# A minibinder against an Rrf2 family transcriptional regulator

The surface that the binder covers on this Rrf2 family transcriptional regulator is built from helices and the loops beside them. It offers aromatic and aliphatic side chains for packing, an asparagine and exposed backbone groups for hydrogen bonding, and several charged residues.

Target sequence: MRLTTFTDYTFRVLIYLGLHPDTLATVGELADCYDISRNHLTKVVHYLGQNGYIETLRGKGGGIKLALKPEVIQIGVLVRDTEKNSLLVECFSMEQCHCKIVPACRLTGILLEAQQAFFQVLDRYTLNDLIQDRTKLEALLTIKS

Starting binder sequence: DEELIRAAMKFMKKNPAARYLMQAMMEKLRKMMKNGASEKDIEKAEKDLRELMEHYAKRGKKQ

This is the structural model for those sequences.
């Protein structure tokens, strides 16, 4: 099972901002830190802003920062939304699948159970859990405190 | 108060990740109360939920 690049970049942005919740960051800083294209990060930043996860301040000295506390940002909620078009198996939805063996397919039922367990694990964690070891994360990201 | 709830619902209607977060926080609070979490933890969860509601309402008024 593989998460999309969009999901990966979404969490990279959130981790960076969570390490410095009171400091504004720019898309350029994020792109340089992670060696990621500005175009991809701009799309992620737009998504997070639209859904109320970050604030954007315009002008000189502007940038982005978290709009929510790290302990409020639930991992499973974001992953469900960013991966909503990446079903584990297309036949999971009877409304969207015309496969004639779906009603008798035990494999579909097993895979649905596995997907449910995947999200049940993610629902136990918040962004705060991802940034617990600030010193180690800052060293790996070369972020100055 | 009624305007606050209306504005927050307006924002959440258009923004699924925001709506799902509100639902998840409400469910977390419900489970904490059922499972006998400490009064301090419940009060923090209630404060976080109220702050999220106010945050979404502020954004809903801008739309």
């Amino acid at each position: 099972m593989r998460l999309t690049t969009f999901t990966d970049y979404t969490f990279r942005v959130l981790i960076y901002l969570g390490l410095h919740p009171d400091t504004l960051a720019t898309v350029g800083e994020l792109a340089d830190c992670y060696d990621i294209s500005r175009n991809h990060l701009t799309k992620v930043v737009h998504y997070l802003g639209q859904n109320g996860y970050i604030e954007t301040l315009r002008g000189k000295g502007g940038g982005i920062k978290l709009a929510l506390k790290p302990e409020v940002i639930q991992i499973g909620v974001l992953v469900r939304d960013t991966e909503k078009n990446s079903l584990l198996v297309e036949c999971f939805s009877m409304e969207q699948c015309h496969c004639k063996i779906v009603p008798a397919c035990r494999l579909t039922g097993i895979l649905l159970e596995a997907q449910q367990a995947f999200f049940q694990v993610l629902d136990r964690y918040t962004l705060n859990d991802l940034i617990q070891d600030r010193t180690k994360l800052e060293a790996l990201l070369t972020i100055k405190s | 108060d009624e305007e606050l709830i209306r504005a927050a619902m307006k924002f959440m209607k258009k923004n699924p990740a925001a709506r799902y977060l509100m639902q998840a926080m409400m469910e977390k609070l419900r489970k904490m109360m059922k499972n006998g979490a400490s009064e301090k933890d419940i009060e923090k969860a209630e404060k976080d939920l109220r702050e999220l509601m106010e945050h979404y309402a502020k954004r809903g008024k801008k739309q």

The binder has 63 residues and three helices. Its Phe11, in helix 1, and Asn15, in the following loop, rest against target Asn51. Helix 2 runs from target Asn51, Tyr53 and Asp81 toward Val72 and Gln74. Helix 3 forms salt bridges with target Lys69 and Glu71, then passes Leu68 to reach the backbone around Gly52.

Every statement about binding here rests on computed assessments of predicted structures, and nothing has been measured. Each mutant is made from, and compared with, the best design so far, called the parent. Mutations are always in the binder.

## Around target Asn51 and Gly52

The first mutant changes Tyr56 to Phe in helix 3 and is predicted to bind better. Either ring only grazes target Asn51, but helix 2 gains contacts: binder Ala17 meets target Tyr53, binder Ala18 makes a backbone hydrogen bond to target Asn51, and binder Tyr20 leans on target Asp81. Removing the hydroxyl may therefore act indirectly, letting the neighboring helix settle against the target. Phe56 is carried forward.

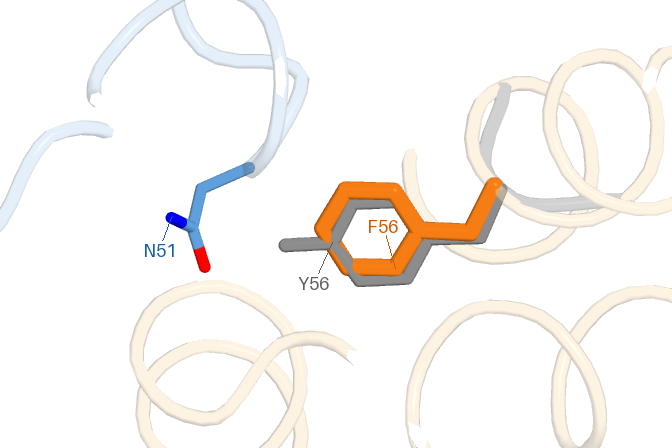
Tyr56 to Phe beside target Asn51, with the old side chain in gray, the new one in orange and the target in blue. In every panel, a dashed line is a polar contact in that particular model; the discussion ignores those that don't recur across predictions.

Combining Asn15 to Gly in the loop, Ala18 to Leu in helix 2 and Arg59 to Tyr in helix 3 makes predicted affinity decrease sharply. In the parent, Asn15 and Ala18 engage target Asn51, while Arg59 hydrogen bonds to the backbone of target Gly49 and Ile54. The mutant cannot be placed reliably on the target, so its contacts are unknown. A looser loop or crowding by either new bulky group could be responsible, and the parent is retained.

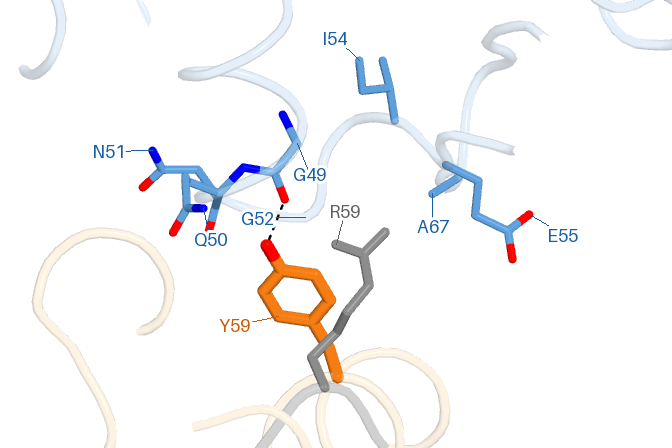
Arg59 to Tyr, with target residues including Gly49, Gly52 and Ile54.

With Phe11 to Gln in helix 1 and His55 to Thr in helix 3, the design is expected to be a much weaker binder. The parent's Phe11 lies against target Asn51, and its His55 both touches target Leu68 and hydrogen bonds to the backbone of target Gly52. No dependable complex emerges for the mutant. Threonine may be too short to do the histidine's work, although the pair does not separate the two effects.

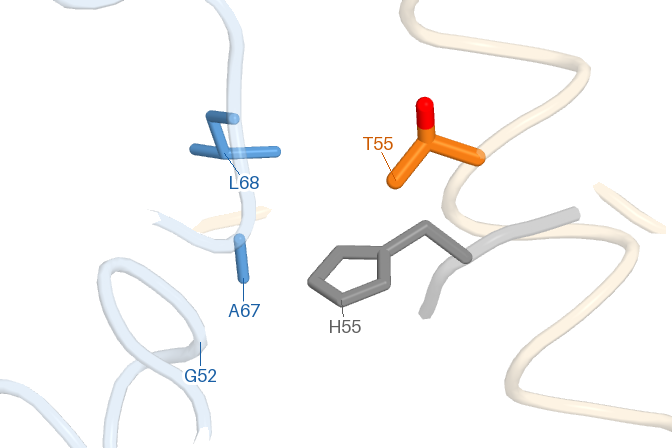
His55 to Thr near target Gly52, Ala67 and Leu68.

## Helix 2, from target Val72 to Asp81

Met25 to His in helix 2, together with Leu49 to Val in helix 3, gives a better predicted binder. Histidine keeps the methionine's contact with target Val72 and adds a hydrogen bond to that residue's backbone. Position 49 has no consistent target contact in either form. Elsewhere, binder Leu21 loses its packing against Val72, and binder Lys44 no longer sits near the like charge of target Lys69. The new hydrogen bond is a plausible source of the gain, but altered packing within the binder could contribute. Both mutations enter the parent.

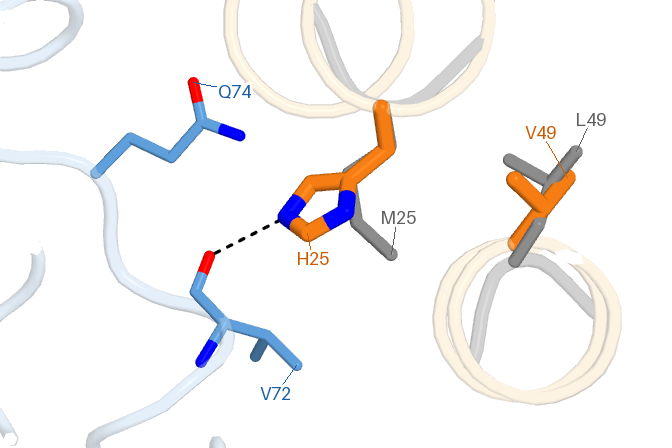
Met25 to His and Leu49 to Val, with target Val72 and Gln74.

The single mutant Ala24 to Pro is predicted to bind far worse. Alanine at this helix 2 position makes only glancing contact with target Gln74 and Val77, yet the mutant has no trustworthy binding mode. Proline lacks the amide hydrogen needed for helical hydrogen bonding, so it probably distorts the helix that presents binder Leu21 and His25.

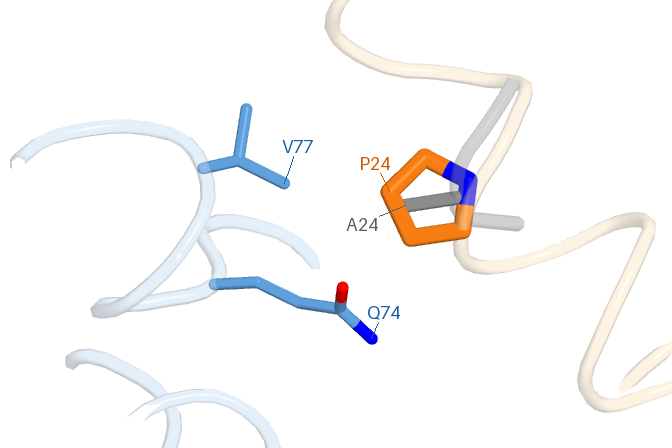
Ala24 to Pro beside target Gln74 and Val77.

Predicted affinity decreases greatly when Ala17 to Ser in helix 2 accompanies Phe56 to Leu in helix 3. Serine preserves the packing against target Asn51, Tyr53 and Asp81, but a side-chain hydrogen bond to Tyr53 replaces the backbone one. Binder Leu56 loses the light contact with target Asn51. A hydroxyl may be costly to bury at position 17, or the binder may need an aromatic ring at 56 to hold its shape. Neither mutation is kept.

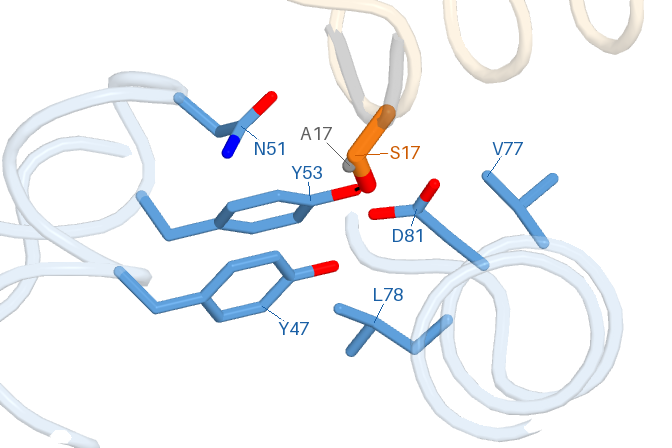
Ala17 to Ser among target residues including Asn51, Tyr53 and Asp81.

Two helix 2 mutations, Tyr20 to Met and Lys28 to Arg, leave predicted binding about the same. Methionine lies more closely against target Val77 and Asp81 than tyrosine does. Arginine brushes target Gln74 and Asp123, whereas lysine has no regular partner. The added contact brings no evident advantage, and the parent stands.

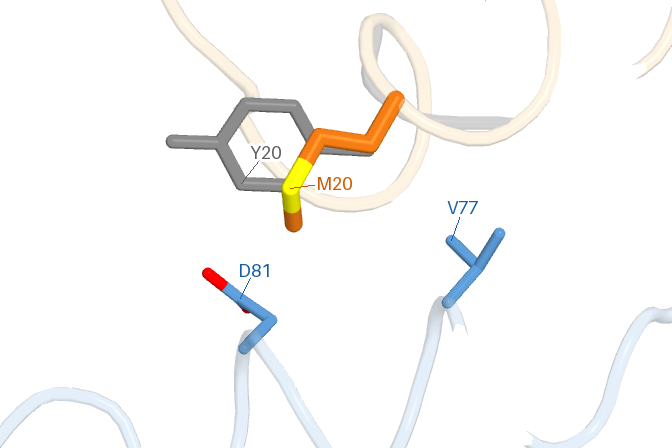
Tyr20 to Met next to target Val77 and Asp81.

Ala17 to Leu, made alone, has little effect on predicted affinity. Leucine retains the alanine's packing and its backbone hydrogen bonds to target Asn51 and Tyr53, and extends to target Tyr47, Val77 and Leu78. This largely hydrophobic patch appears to have room for a larger side chain, but the contacts do not explain why filling it yields no gain. The parent keeps Ala17.

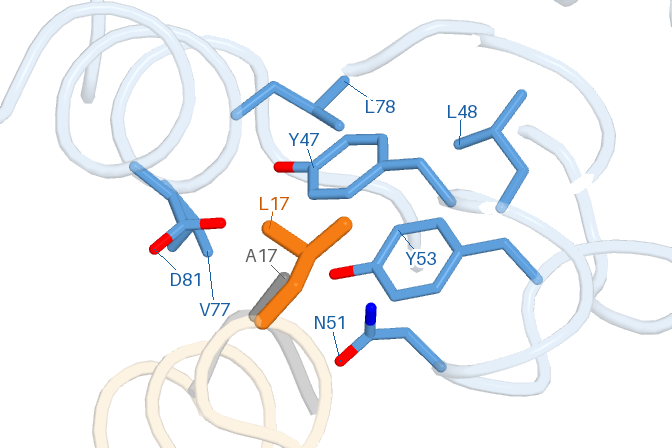
Ala17 to Leu, with target residues including Tyr47, Tyr53, Val77 and Leu78.

## Helix 3 and the backbone near target Gln50

Predicted affinity increases with Asp48 to Ile and Arg59 to Val, both in helix 3. The aspartate forms a salt bridge with target Lys69 but also lies near the negative charge of target Glu71, and isoleucine keeps only the packing against target Val72. Valine stays against target Gly52 while giving up the arginine's hydrogen bonds. Binder Leu21 regains target Val72, binder Gln63 hydrogen bonds to the backbone of target Gln50, and binder Glu51 loses its salt bridge to target Lys69.

Exposed polar interactions compete with water and often contribute little, so trading them for nonpolar packing and less repulsion may be favorable here. Both mutations are carried forward, with their separate shares unresolved.

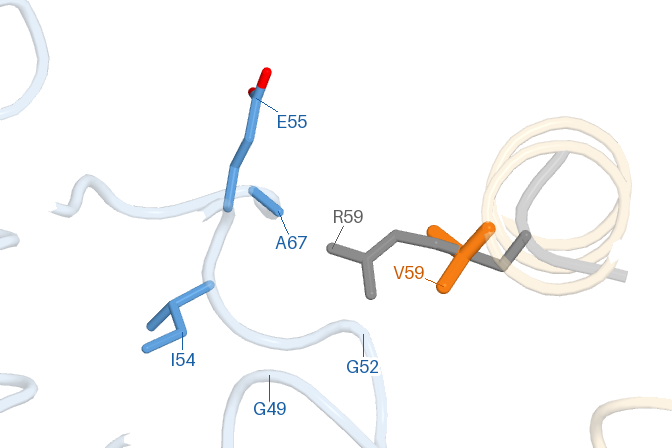
Arg59 to Val, with target residues including Gly49, Gly52 and Ile54.

A mutant bearing Phe11 to Gln and Ala18 to Ser is expected to bind about as well as its parent. Glutamine exchanges the ring's contact with target Asn51 for a hydrogen bond to the backbone of target Gln50. Serine keeps the existing backbone hydrogen bond and adds one from its hydroxyl to the backbone of Asn51, while binder Tyr20 gains packing against target Val77. The pair is not adopted. Its tolerance points toward His55 to Thr as the cause of the earlier loss involving Gln11, although the parents differ.

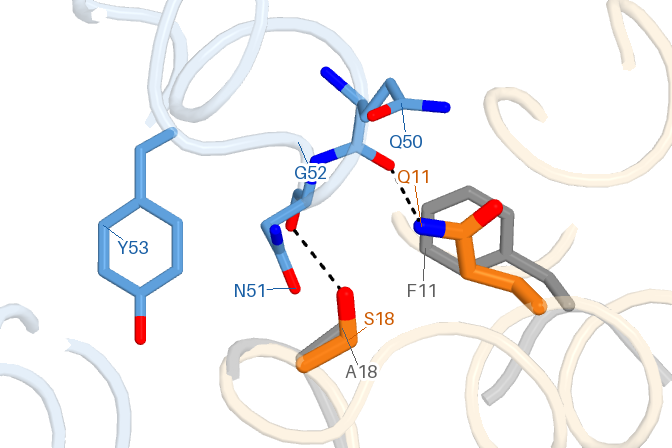
Phe11 to Gln and Ala18 to Ser beside target Gln50, Asn51, Gly52 and Tyr53.

## The start of helix 2 and target Asp81

The triple mutant Pro16 to Gly, Ala17 to Leu and Tyr20 to Arg is expected to be a stronger binder. Glycine, like proline, only skims target Asn51 and Asp81. Leucine again reaches target Tyr47, Val77 and Leu78, and arginine lies along target Arg80 and Asp81, forming a salt bridge with the latter. Since Leu17 alone is neutral in an earlier parent, the gain may come from the charge pair, from a more adaptable helix start, or from the combination. This mutant becomes the parent.

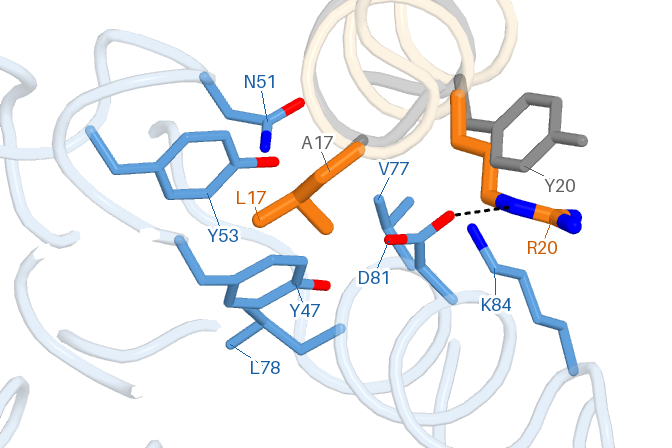
Ala17 to Leu and Tyr20 to Arg, with target residues including Tyr47, Tyr53, Leu78 and Asp81.

Pairing Phe11 to Ser with Gly16 to Ala produces a poorer predicted binder. Serine loses the contact with target Asn51, and alanine adds only a faint touch on target Lys84. Binder Leu21 and Leu52 both lose their packing against target Val72. These more distant losses suggest a shift in how the binder sits, which either mutation could cause.

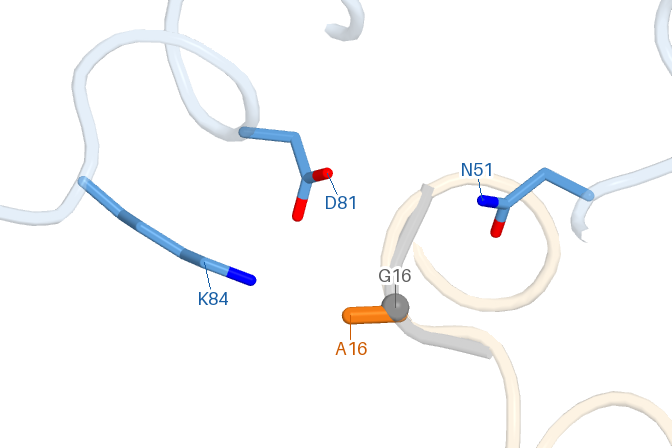
Gly16 to Ala near target Asn51, Asp81 and Lys84.

## Helix 1 and the contact with target Val72

When Glu2 to Arg and Ala7 to Leu in helix 1 are joined by His25 to Asp in helix 2, the design is predicted to bind much worse. Of these positions, only His25 steadily engages the target in the parent, hydrogen bonding to the backbone of target Val72 and resting against Val72 and Gln74. The mutant's placement is uncertain. Aspartate is shorter and, when charged, cannot donate a side-chain hydrogen bond, which makes it the leading suspect.

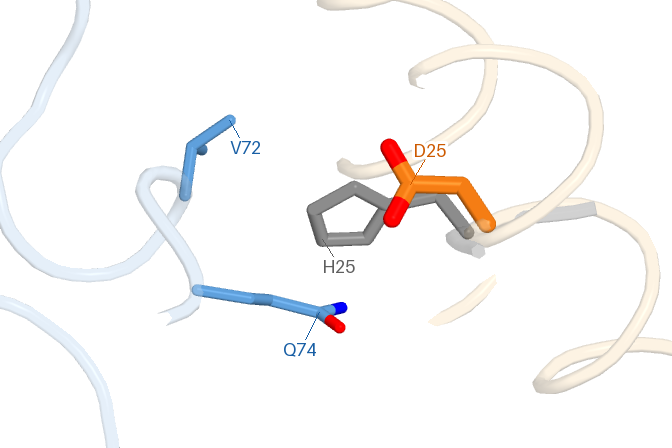
His25 to Asp, overlaid on the parent's pose, with target Val72 and Gln74.

On its own, Ala7 to Leu leaves predicted affinity essentially unchanged. Neither side chain makes lasting contact with the target, and the mutation is not kept. The preceding loss therefore more likely involves binder Asp25 or Arg2.

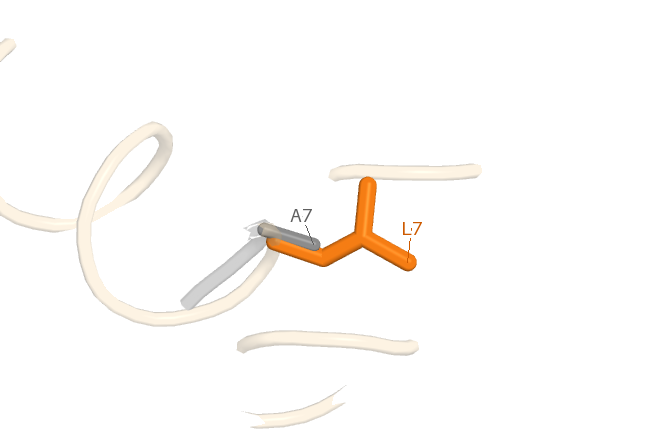
Ala7 to Leu, with no target residue near enough to be drawn.

## The patch around target Tyr53

Leu17 to Asn, His25 to Phe and His55 to Ile together make a far poorer predicted binder. The parent's Leu17 covers the patch around target Tyr53, and its histidines hydrogen bond to the target backbone at Val72 and Gly52. The mutant has no reliably modelled position. Asparagine would bring a polar amide to a hydrophobic site, and neither phenylalanine nor isoleucine can replace a histidine's hydrogen bond, so any of the three could contribute.

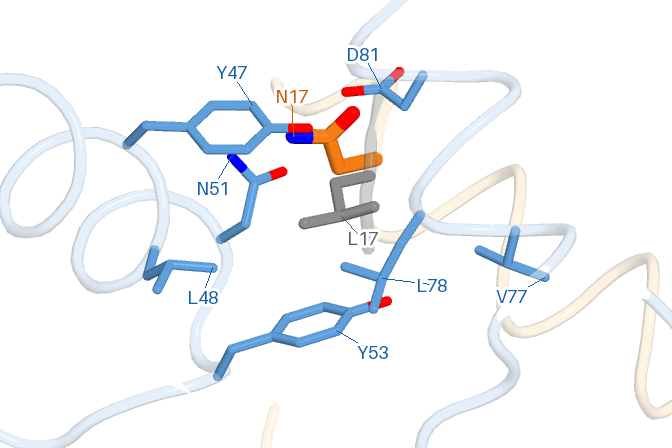
Leu17 to Asn, overlaid on the parent's pose, with target residues including Tyr47, Tyr53, Val77 and Leu78.

Predicted affinity decreases with Gly16 to Leu and Leu17 to Met. Methionine preserves the backbone hydrogen bonds and most of the packing at position 17 but loses target Val77. Binder Leu16 remains peripheral, adding a slight contact with target Lys84. Branched leucine may fit position 17 better than flexible methionine. Alternatively, glycine may be preferred at 16, since both mutants that replace it are predicted to bind worse.

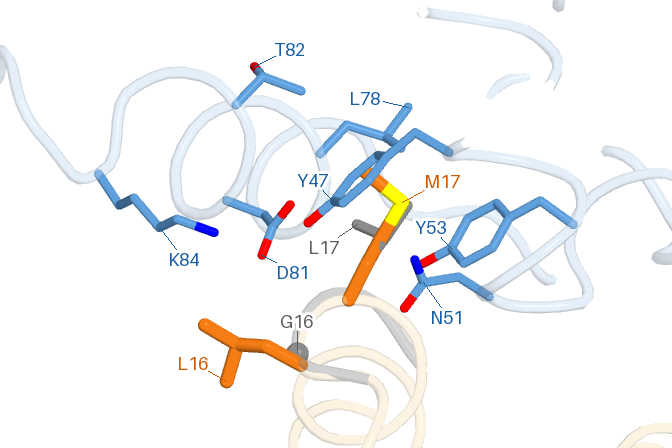
Gly16 to Leu and Leu17 to Met, with target residues including Tyr47, Tyr53, Asp81 and Lys84.

The helix 2 mutant Ala18 to Met plus Ala24 to Ser is expected to be a much weaker binder. Methionine presses against target Asn51 and Tyr53, and serine hydrogen bonds to target Gln74. However, binder positions 17 and 18 both lose their backbone hydrogen bonds to Asn51, binder Phe11 leaves that residue, and binder Leu17 leaves target Tyr47. Near target Lys69, binder Glu51 regains its salt bridge while binder Lys47 brings a like charge close. The bulk of methionine may lever the binder out of position, though a role for serine cannot be excluded.

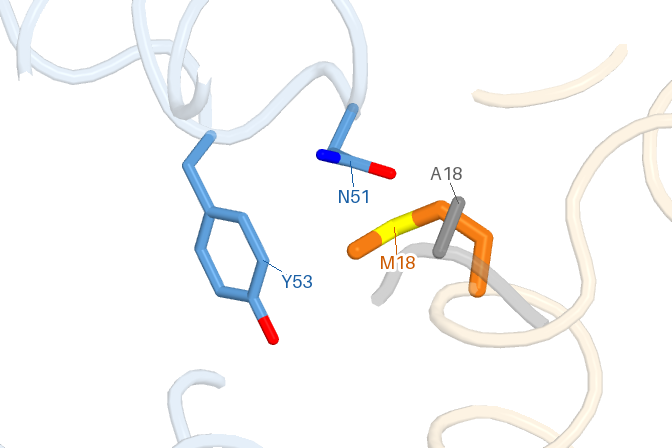
Ala18 to Met beside target Asn51 and Tyr53.

## The whole interface

The best design overall is the parent formed by Pro16 to Gly, Ala17 to Leu and Tyr20 to Arg. It also inherits Tyr56 to Phe, Met25 to His, Leu49 to Val, Asp48 to Ile and Arg59 to Val. It is predicted to bind far better than the starting design, and its interface is modelled with confidence.

Final binder sequence: DEELIRAAMKFMKKNGLARRLMQAHMEKLRKMMKNGASEKDIEKAEKIVRELMEHFAKVGKKQ

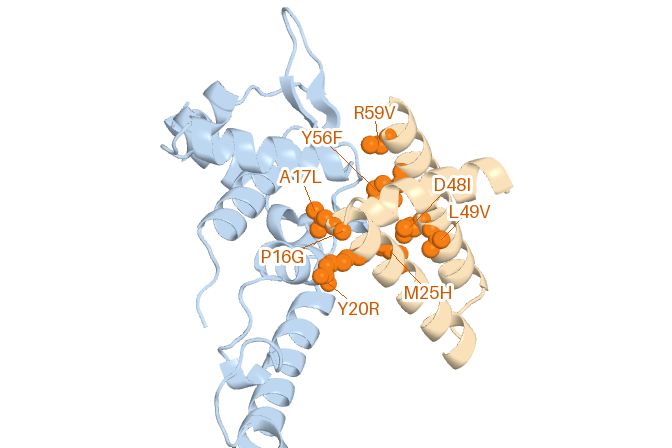
The final complex, with the target in pale blue, the binder in pale orange and side chains that differ from the start as orange spheres.

The predictions favor a binder whose helix 2 sits close enough to make backbone hydrogen bonds with target Asn51 and Tyr53. In the favored arrangement, binder Gly16 begins the helix, Leu17 reaches the hydrophobic patch of target Tyr47, Tyr53, Val77 and Leu78, and binder Arg20 pairs with target Asp81. Position 18 stays small, as alanine or serine. Further along, binder Leu21 supplies nonpolar packing and His25 hydrogen bonds to the backbone of target Val72.

On helix 3, the predictions favor aliphatic side chains at positions 48 and 52 against target Val72, histidine at 55 and valine at 59 against target Gly52, and phenylalanine at 56. Binder Phe11, Asn15 and Gln63 complete the contacts around target Gln50 and Asn51, with glutamine apparently tolerated at 11.

The clearest thing to avoid is proline at position 24. Evidence from combined mutations also argues against bulky residues at 18, polar residues at 17, and loss of either hydrogen-bonding histidine. Extra contacts do not by themselves raise predicted affinity, and they appear most useful when the existing backbone hydrogen bonds are preserved.